An arginine, long and positively charged, extends from a helix near the C-terminal end of the target, a lysozyme inhibitor LprI-like N-terminal domain-containing protein from Alphaproteobacteria. The sequence shown may be just one domain of that protein.

Target sequence: MRALALALMAAFPTAALSDPVGECGGGSQVEIADCLALQEDAAEQSMQTILGFARASAAELDEITERSVALPALEAAQTAWETYRAAQCDFIGSTYGGGSGTGIAIRSCRIELTRARETELRHTIR

The starting design is a 67-residue minibinder: EPKIEIVEVDNILEVIISNLENPFNFDLDELSKKIKEFFSGDKDVKVVPSRITKNSIIFLVPKKKKR

Structure prediction before any mutation:
């Protein structure tokens, strides 16, 4: 049991990070909001960068196969995902009923979904 | 005493800088430039922040696809 618990902690920290608010390490709501803004900017930058490489991979495949399929499918998937992110995080925010923490919840949702999208896109780069 | 690790995941290098004190105040653009200089043999390398926590920063260094 101790070895399993240690192995799980060691095996998971590189992939399973704490939620965005926990990563800020505490502080006032203003300090947390400022921290989340930096985290969201970083998550967006990294996803956009990986998306650029995914586009290049898809375009190369379409050239090699002489089929204009992979790149248009990627663009359609990305558009649908961006729409999903906006709707999902608006829903999450609405569960706060206009209360305090709504903005933090929306931004945390966007950060988490954006990090997950970056991971999905990595698998398409060849 | 900062710790620097470089790992590769799915053909993307991750530069993990940990044991930092309050990295939210760091100039990420300057740090990205220093990391880019460390990979000095590749002038087209991109270095982007990926994750910032209370004690760490992770940068991505995606590799240019060749062939």
């Amino acid at each position: 049991m101790r070895a399993l618990a240690l192995a799980l902690m060691a095996a998971f920290p590189t992939a399973a990070l704490s939620d965005p608010v926990g990563e800020c390490g505490g502080g006032s709501q203003v300090e947390i909001a400022d921290c989340l803004a930096l985290q969201e900017d970083a998550a967006e930058q990294s996803m956009q960068t990986i998306l650029g490489f995914a586009r290049a991979s898809a375009a190369e495949l379409d050239e090699i196969t002489e089929r204009s399929v992979a790149l248009p499918a990627l663009e359609a998937a990305q558009t649908a995902w961006e729409t999903y992110r906006a709707a999902q995080c608006d829903f999450i925010g609405s569960t706060y009923g206009g209360g305090s923490g709504t903005g933090i919840a929306i931004r945390s949702c966007r950060i988490e979904l954006t990090r997950a999208r970056e991971t999905e896109l990595r698998h398409t780069i060849r | 005493e900062p710790k620097i690790e470089i790992v590769e995941v799915d053909n993307i290098l991750e530069v993990i800088i940990s044991n930092l004190e309050n990295p939210f105040n760091f100039d990420l653009d300057e740090l990205s430039k220093k990391i880019k200089e460390f990979f000095s043999g590749d002038k087209d390398v991109k270095v982007v922040p990926s994750r910032i926590t209370k004690n760490s920063i992770i940068f991505l260094v995606p590799k240019k696809k060749k062939r």

That arginine is R122, part of a largely helical site that faces the binder's strands and loops. All structures and binding effects described here are computed, and none is measured. Each mutant is made from, and compared with, the working design, meaning the best one so far.

## Position 44

What happens with D44E, which lengthens an acidic side chain in a binder loop? The calculation has no real preference. Neither residue makes a lasting contact with the target, so the extra methylene probably has nothing to act on. The working design keeps D44.

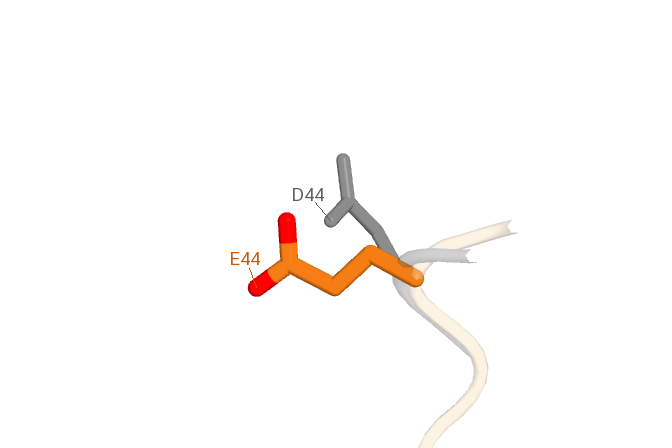
D44E, with the old side chain gray and the new one orange; target residues are blue in these close-ups, though none is near enough to appear here. Each close-up shows one of several predicted models, with close polar atoms joined by dashes; the text counts only contacts that most of the models share.

## Position 10

How does the same exchange fare in another loop, as D10E? It is disfavored by the calculation. D10 only grazes target R122 and H123, whereas E10 forms a hydrogen bond to H123. That gain does not explain the result, though a longer, more flexible side chain may cost more to hold in place. D10 stays.

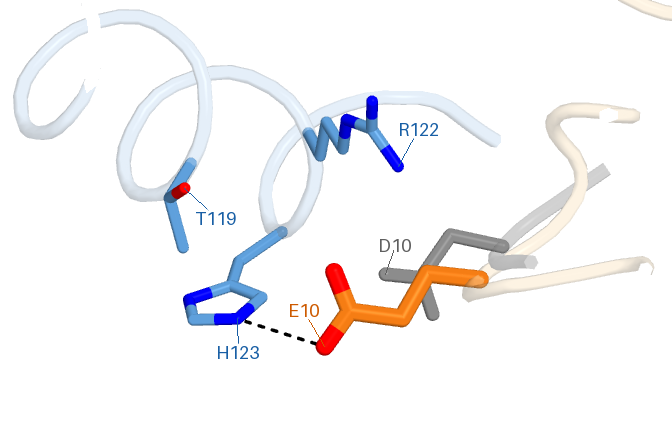
D10E beside target T119, R122 and H123.

## Position 49

What does P49M do in the binder's third strand? The prediction is essentially unchanged. Proline rests against target Q45, while the flexible methionine reaches target L38 instead. Binder I52 also shifts from target A42 to L38, and binder L60 and K65 lose touch with target S46 and R126, respectively. The new nonpolar contacts may simply offset the losses, and P49 is retained.

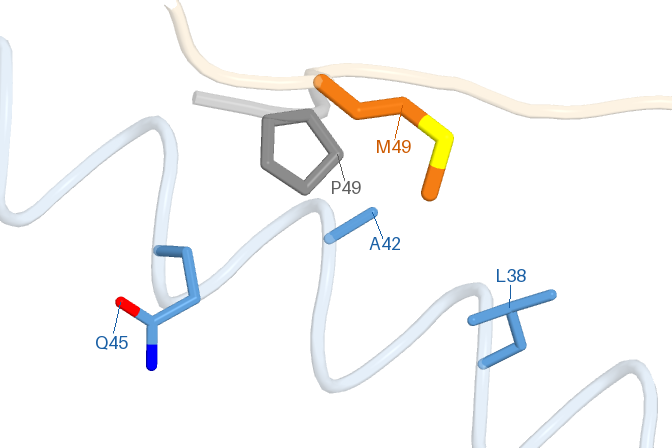
P49M with target L38, A42 and Q45.

## Position 53

Further along that strand, what is the effect of T53L? The calculation strongly disfavors it. Both side chains lie against target E23, but leucine brings a larger, wholly nonpolar group to that acid. It also lacks threonine's branch at the beta carbon, the first of the side chain, a shape that suits strands.

Binder I52 gains target L38, but binder K54, L60 and K65 lose their packing with target G25, S46 and R126, respectively. This suggests a disturbance well beyond the substitution, and T53 remains.

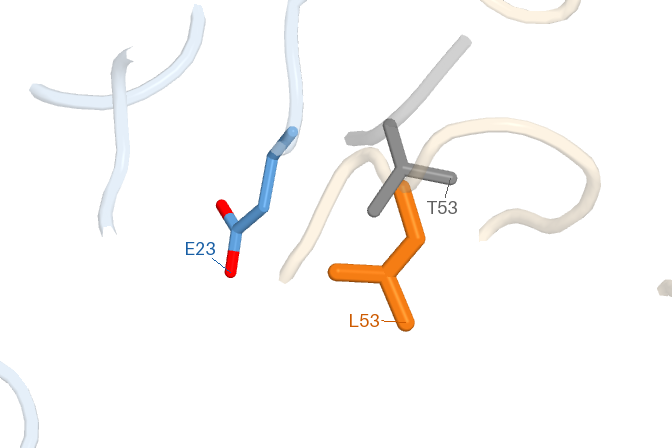
T53L next to target E23.

## Position 52

What follows from removing a methyl group with I52V? This mutant is disfavored. In the third strand, I52 contacts target A42 and makes a backbone hydrogen bond to target Q39. V52 has neither interaction and meets target L38 instead. Valine has the same backbone atoms, so the lost bond suggests that isoleucine's bulk helps position the strand. I52 is kept.

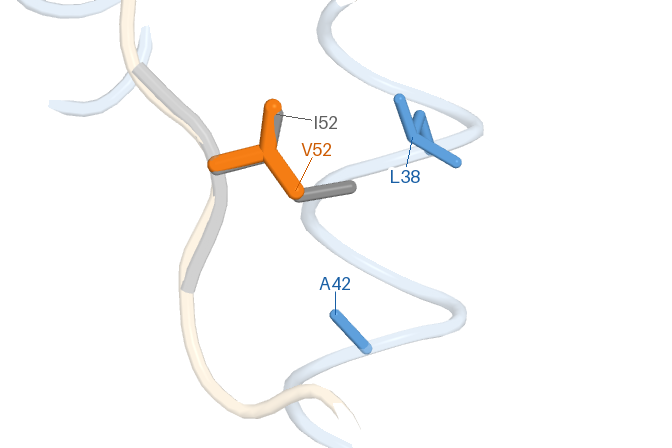
I52V near target L38 and A42.

## Position 14

How is E14M received in the second strand? It is disfavored by a wide margin. E14 forms a salt bridge with target R122, while methionine, similar in length but uncharged, finds no stable partner on the target. Losing the charge pair is the likely cause, and the working design holds on to E14.

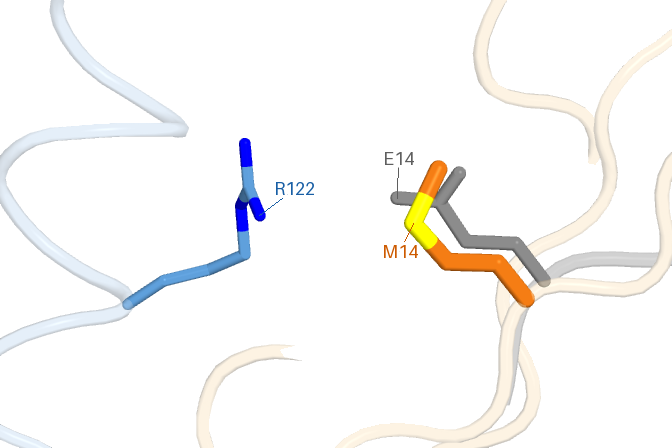
E14M and target R122.

## Position 12

Does it matter when I12L swaps one isomer for another in the second strand? The calculation disfavors it heavily. Both residues sit against target I50 and R122, but binder V48, I52 and K65 lose contact with target S46, A42 and R126, respectively. Leucine branches one carbon further from the backbone, and that shape may change how the whole binder settles. I12 stays for now.

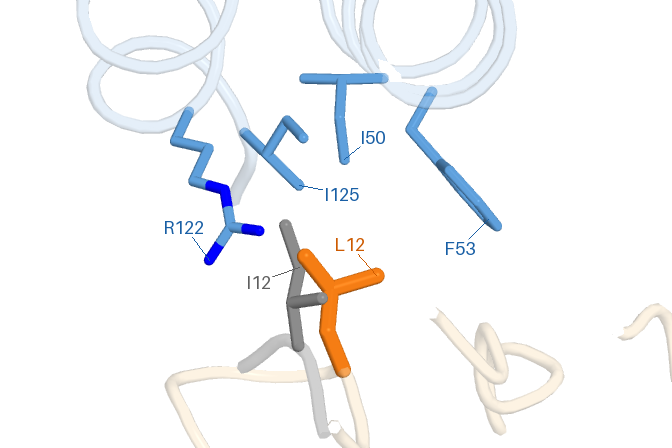
I12L among target I50, F53, R122 and I125.

## Position 51

What comes of placing an aromatic ring in the third strand with R51Y? It is neither favored nor disfavored. R51 touches target L17 and forms a salt bridge with target E23, but it also lies close to the like charge of target R115. Tyrosine keeps only the packing with R115, while binder P49 gains target A42. Losing an attraction and a repulsion together may roughly cancel out. R51 is left in place.

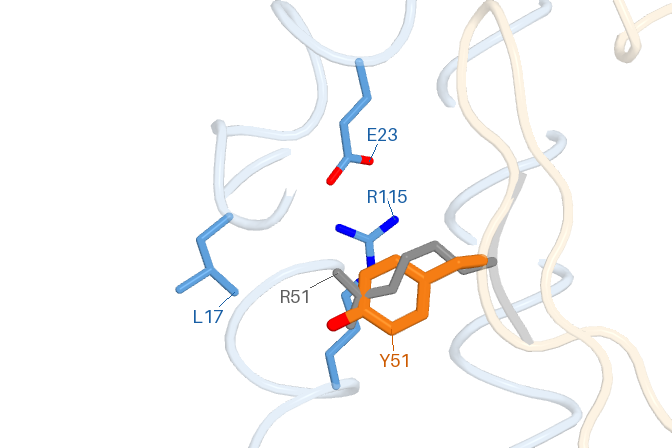
R51Y with target L17, E23 and R115.

## Position 53 again

How does a positive charge fare here, as T53R? The calculation disfavors it, though less severely than leucine. Arginine keeps the contact with target E23 and adds a salt bridge to it, while binder I52 moves from target A42 to L38. Both replacements tried here are longer than threonine and lack its beta branch, so compact shape may count for more than charge pairing. T53 is retained.

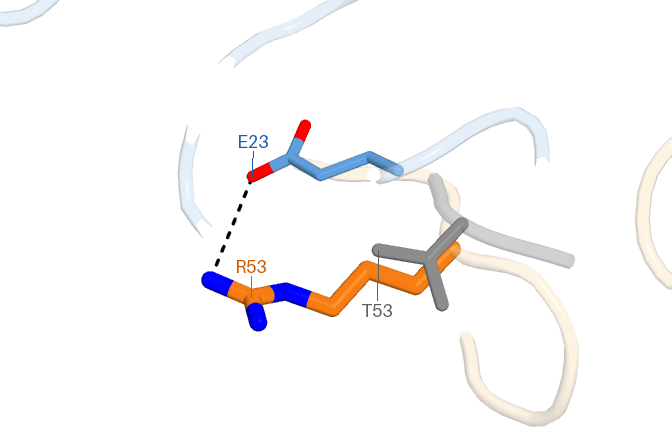
T53R beside target E23.

## Position 67

What does R67I change at the binder's C-terminus? The calculation is indifferent to it. Arginine only brushes target E60, and isoleucine makes no persistent contact. The opposite charges probably meet too loosely to contribute much, and R67 stays.

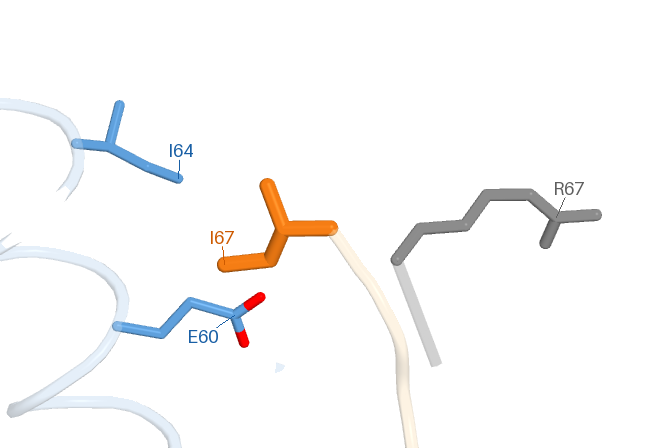
R67I near target E60 and I64.

## Position 60

What happens when L60V shortens a side chain in the fourth strand? It is favored by the calculation. Leucine presses against target S46 and I50, while valine has only glancing contact with target S46, E118 and R122.

The gains appear elsewhere. Binder V9 makes a backbone hydrogen bond to target R122, binder S50 hydrogen-bonds to target S46, and binder K46 meets the ring of target F53, although binder V48 loses S46. The smaller residue plausibly lets the strands settle more snugly against the helices. L60V is carried into the working design.

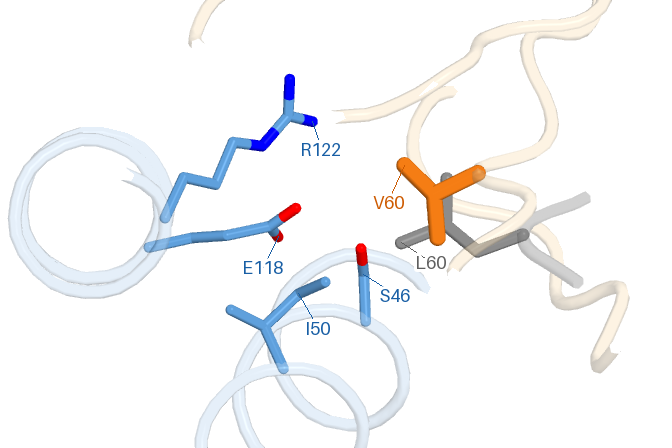
L60V with target S46, I50, E118 and R122.

## Position 14 again

On this new background, what does E14V do? It is strongly disfavored. The salt bridge from E14 to target R122 is impossible for valine, and the modelled placement of the mutant is too uncertain for its contacts to be read. Both a long and a short nonpolar residue fare badly here, which points to the missing carboxylate. E14 is kept.

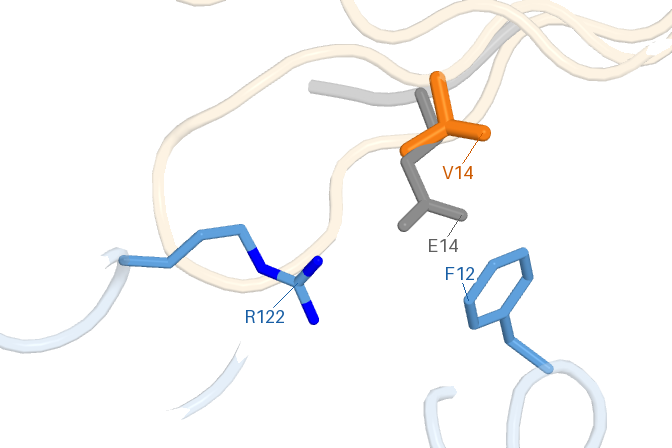
E14V with target F12 and R122.

## Position 5

Does E5D, in the first strand, shift the prediction? It stays about level. Neither acid engages the target consistently, so shortening the side chain while keeping its charge has little to disturb. E5 remains.

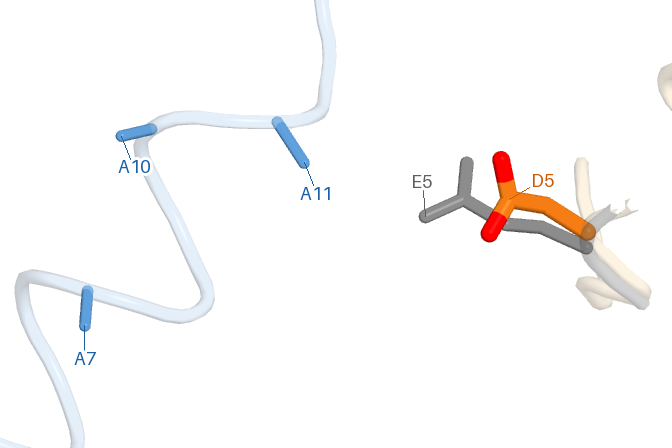
E5D near target A7, A10 and A11.

## Position 12 again

How does I12V compare with the working design? The calculation favors it. Valine preserves isoleucine's contacts with target I50 and R122, and nearby binder D10 gains a hydrogen bond to target H123. Unlike leucine, valine retains the beta branch, and its smaller size may ease the approach of the adjoining loop. The working design now carries I12V+L60V.

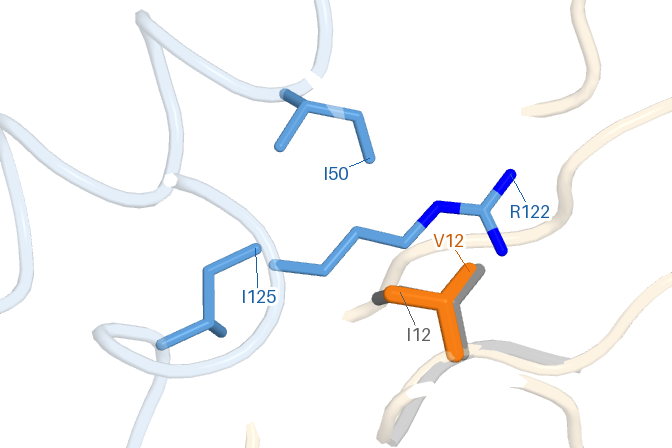
I12V among target I50, R122 and I125.

## Position 60 again

What is the result of trimming further with V60A? The two designs come out about even. Alanine, like valine, only skims target S46, E118 and R122, which fits the idea that this position mainly needs to leave room. Binder D10 loses its hydrogen bond to target H123 at no clear cost, so that bond alone is unlikely to explain the benefit of I12V. V60 stays.

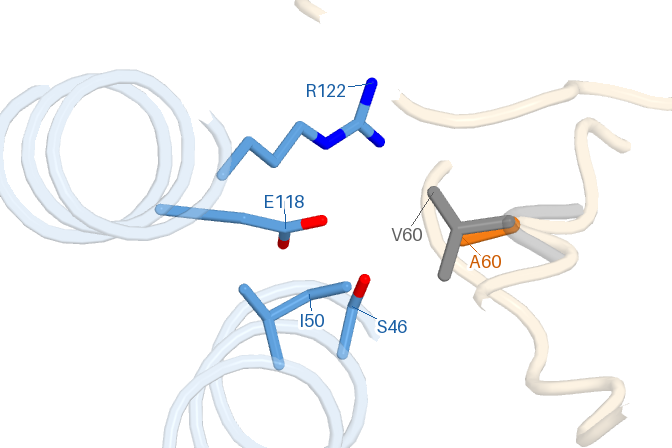
V60A with target S46, I50, E118 and R122.

## Position 67 again

What about a neutral, polar terminus, with R67Q? Neither version is favored over the other. Glutamine lightly touches target E60, as arginine does, and also target R126. Charged, polar and nonpolar residues all perform similarly here, suggesting a peripheral position. R67 is retained.

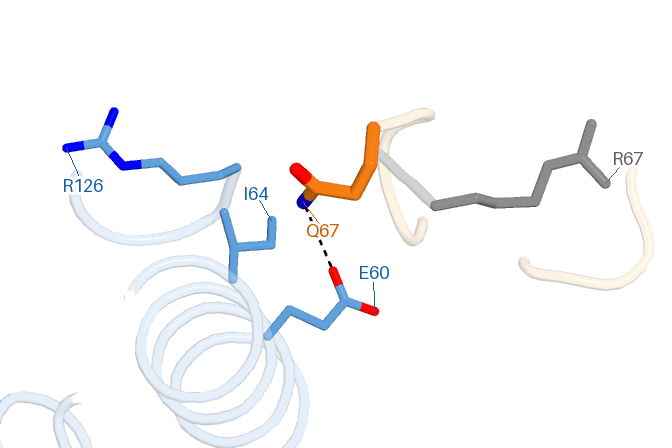
R67Q near target E60, I64 and R126, with the old binder laid onto the new pose.

## Position 63

What does K63S do in the binder's final loop? The calculation registers no meaningful change. Lysine and serine both make only marginal contact with target F53 and I125, so neither length nor charge appears to matter much. K63 stays.

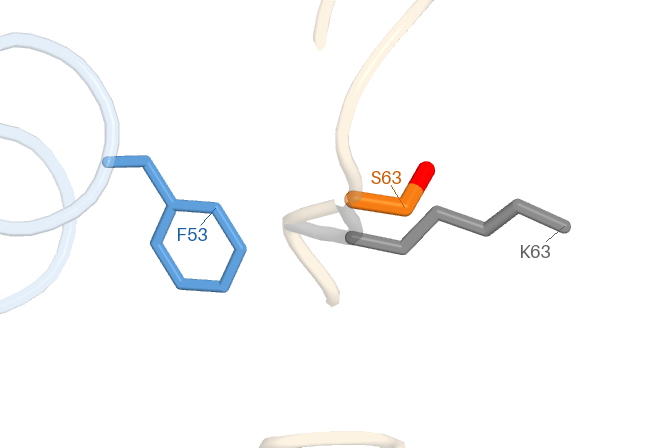
K63S beside target F53.

## Position 48

How does V48A fare in the third strand? It is about as favorable as the working design. Valine lies against target Q45 and T49, and alanine keeps only T49. Meanwhile binder V60 closes on target S46 and binder P62 on target T49, which may make up for the loss. V48 is kept.

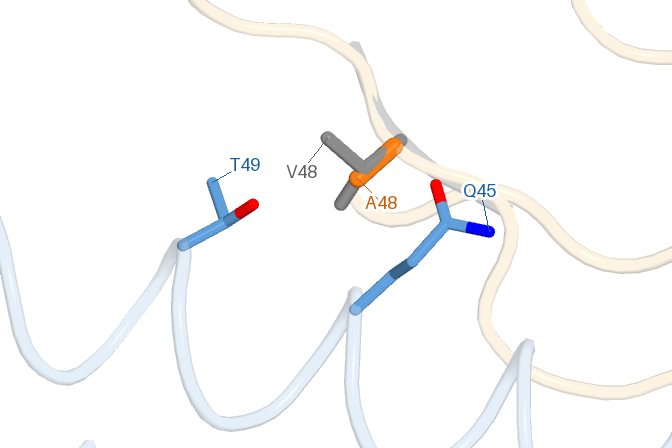
V48A with target Q45 and T49, with the old binder laid onto the new pose.

## Position 54

What follows when K54E reverses a charge in the loop after the third strand? The predicted outcome hardly moves. Both residues touch target G25 and form a hydrogen bond from their own backbone to that of target E23. This bond needs no particular side chain, which probably explains the tolerance. K54 remains.

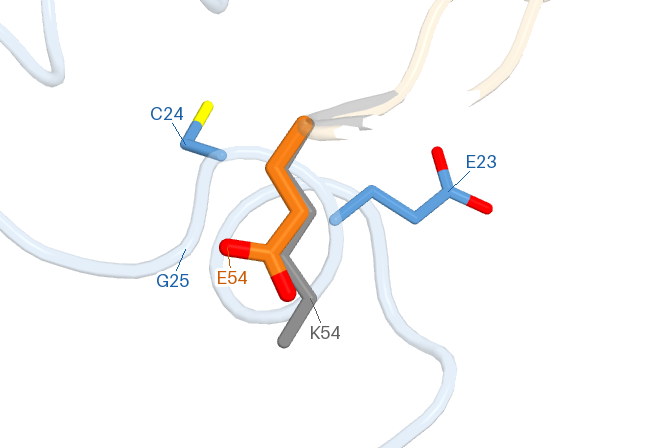
K54E beside target E23, C24 and G25.

## What this target wants

The best design overall carries I12V+L60V. The calculation favors it over the start and models its interface with confidence.

Final sequence: EPKIEIVEVDNVLEVIISNLENPFNFDLDELSKKIKEFFSGDKDVKVVPSRITKNSIIFVVPKKKKR

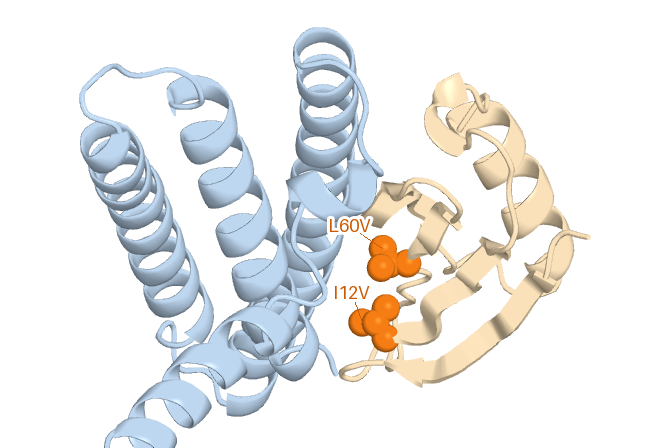
The whole final complex, with the target pale blue, the binder pale orange and the side chains that differ from the start as orange spheres.

The predictions favor a binder built around target R122. Binder E14 supplies a negative partner for it, V12 fits against it and target I50, and V9 adds a backbone hydrogen bond. Position 12 does best with a small, beta-branched nonpolar residue. Position 60 does better with valine, or the comparable alanine, than with leucine.

Along the third strand, the predictions favor isoleucine at binder position 52, by target Q39 and A42, and the compact threonine at 53, against target E23. Binder F24 covers a nonpolar patch of target C24, C35 and L38, but it is never varied, so its contribution is untested. Binder positions 5, 44, 48, 49, 51, 54, 63 and 67 tolerate the substitutions tried.

The computed results argue against nonpolar residues at binder position 14, leucine at 12, longer side chains at 10 and 53, and valine at 52. An added hydrogen bond or salt bridge does not ensure better predicted binding here. The favored design keeps its charge pair with target R122 and carries less bulk near target I50.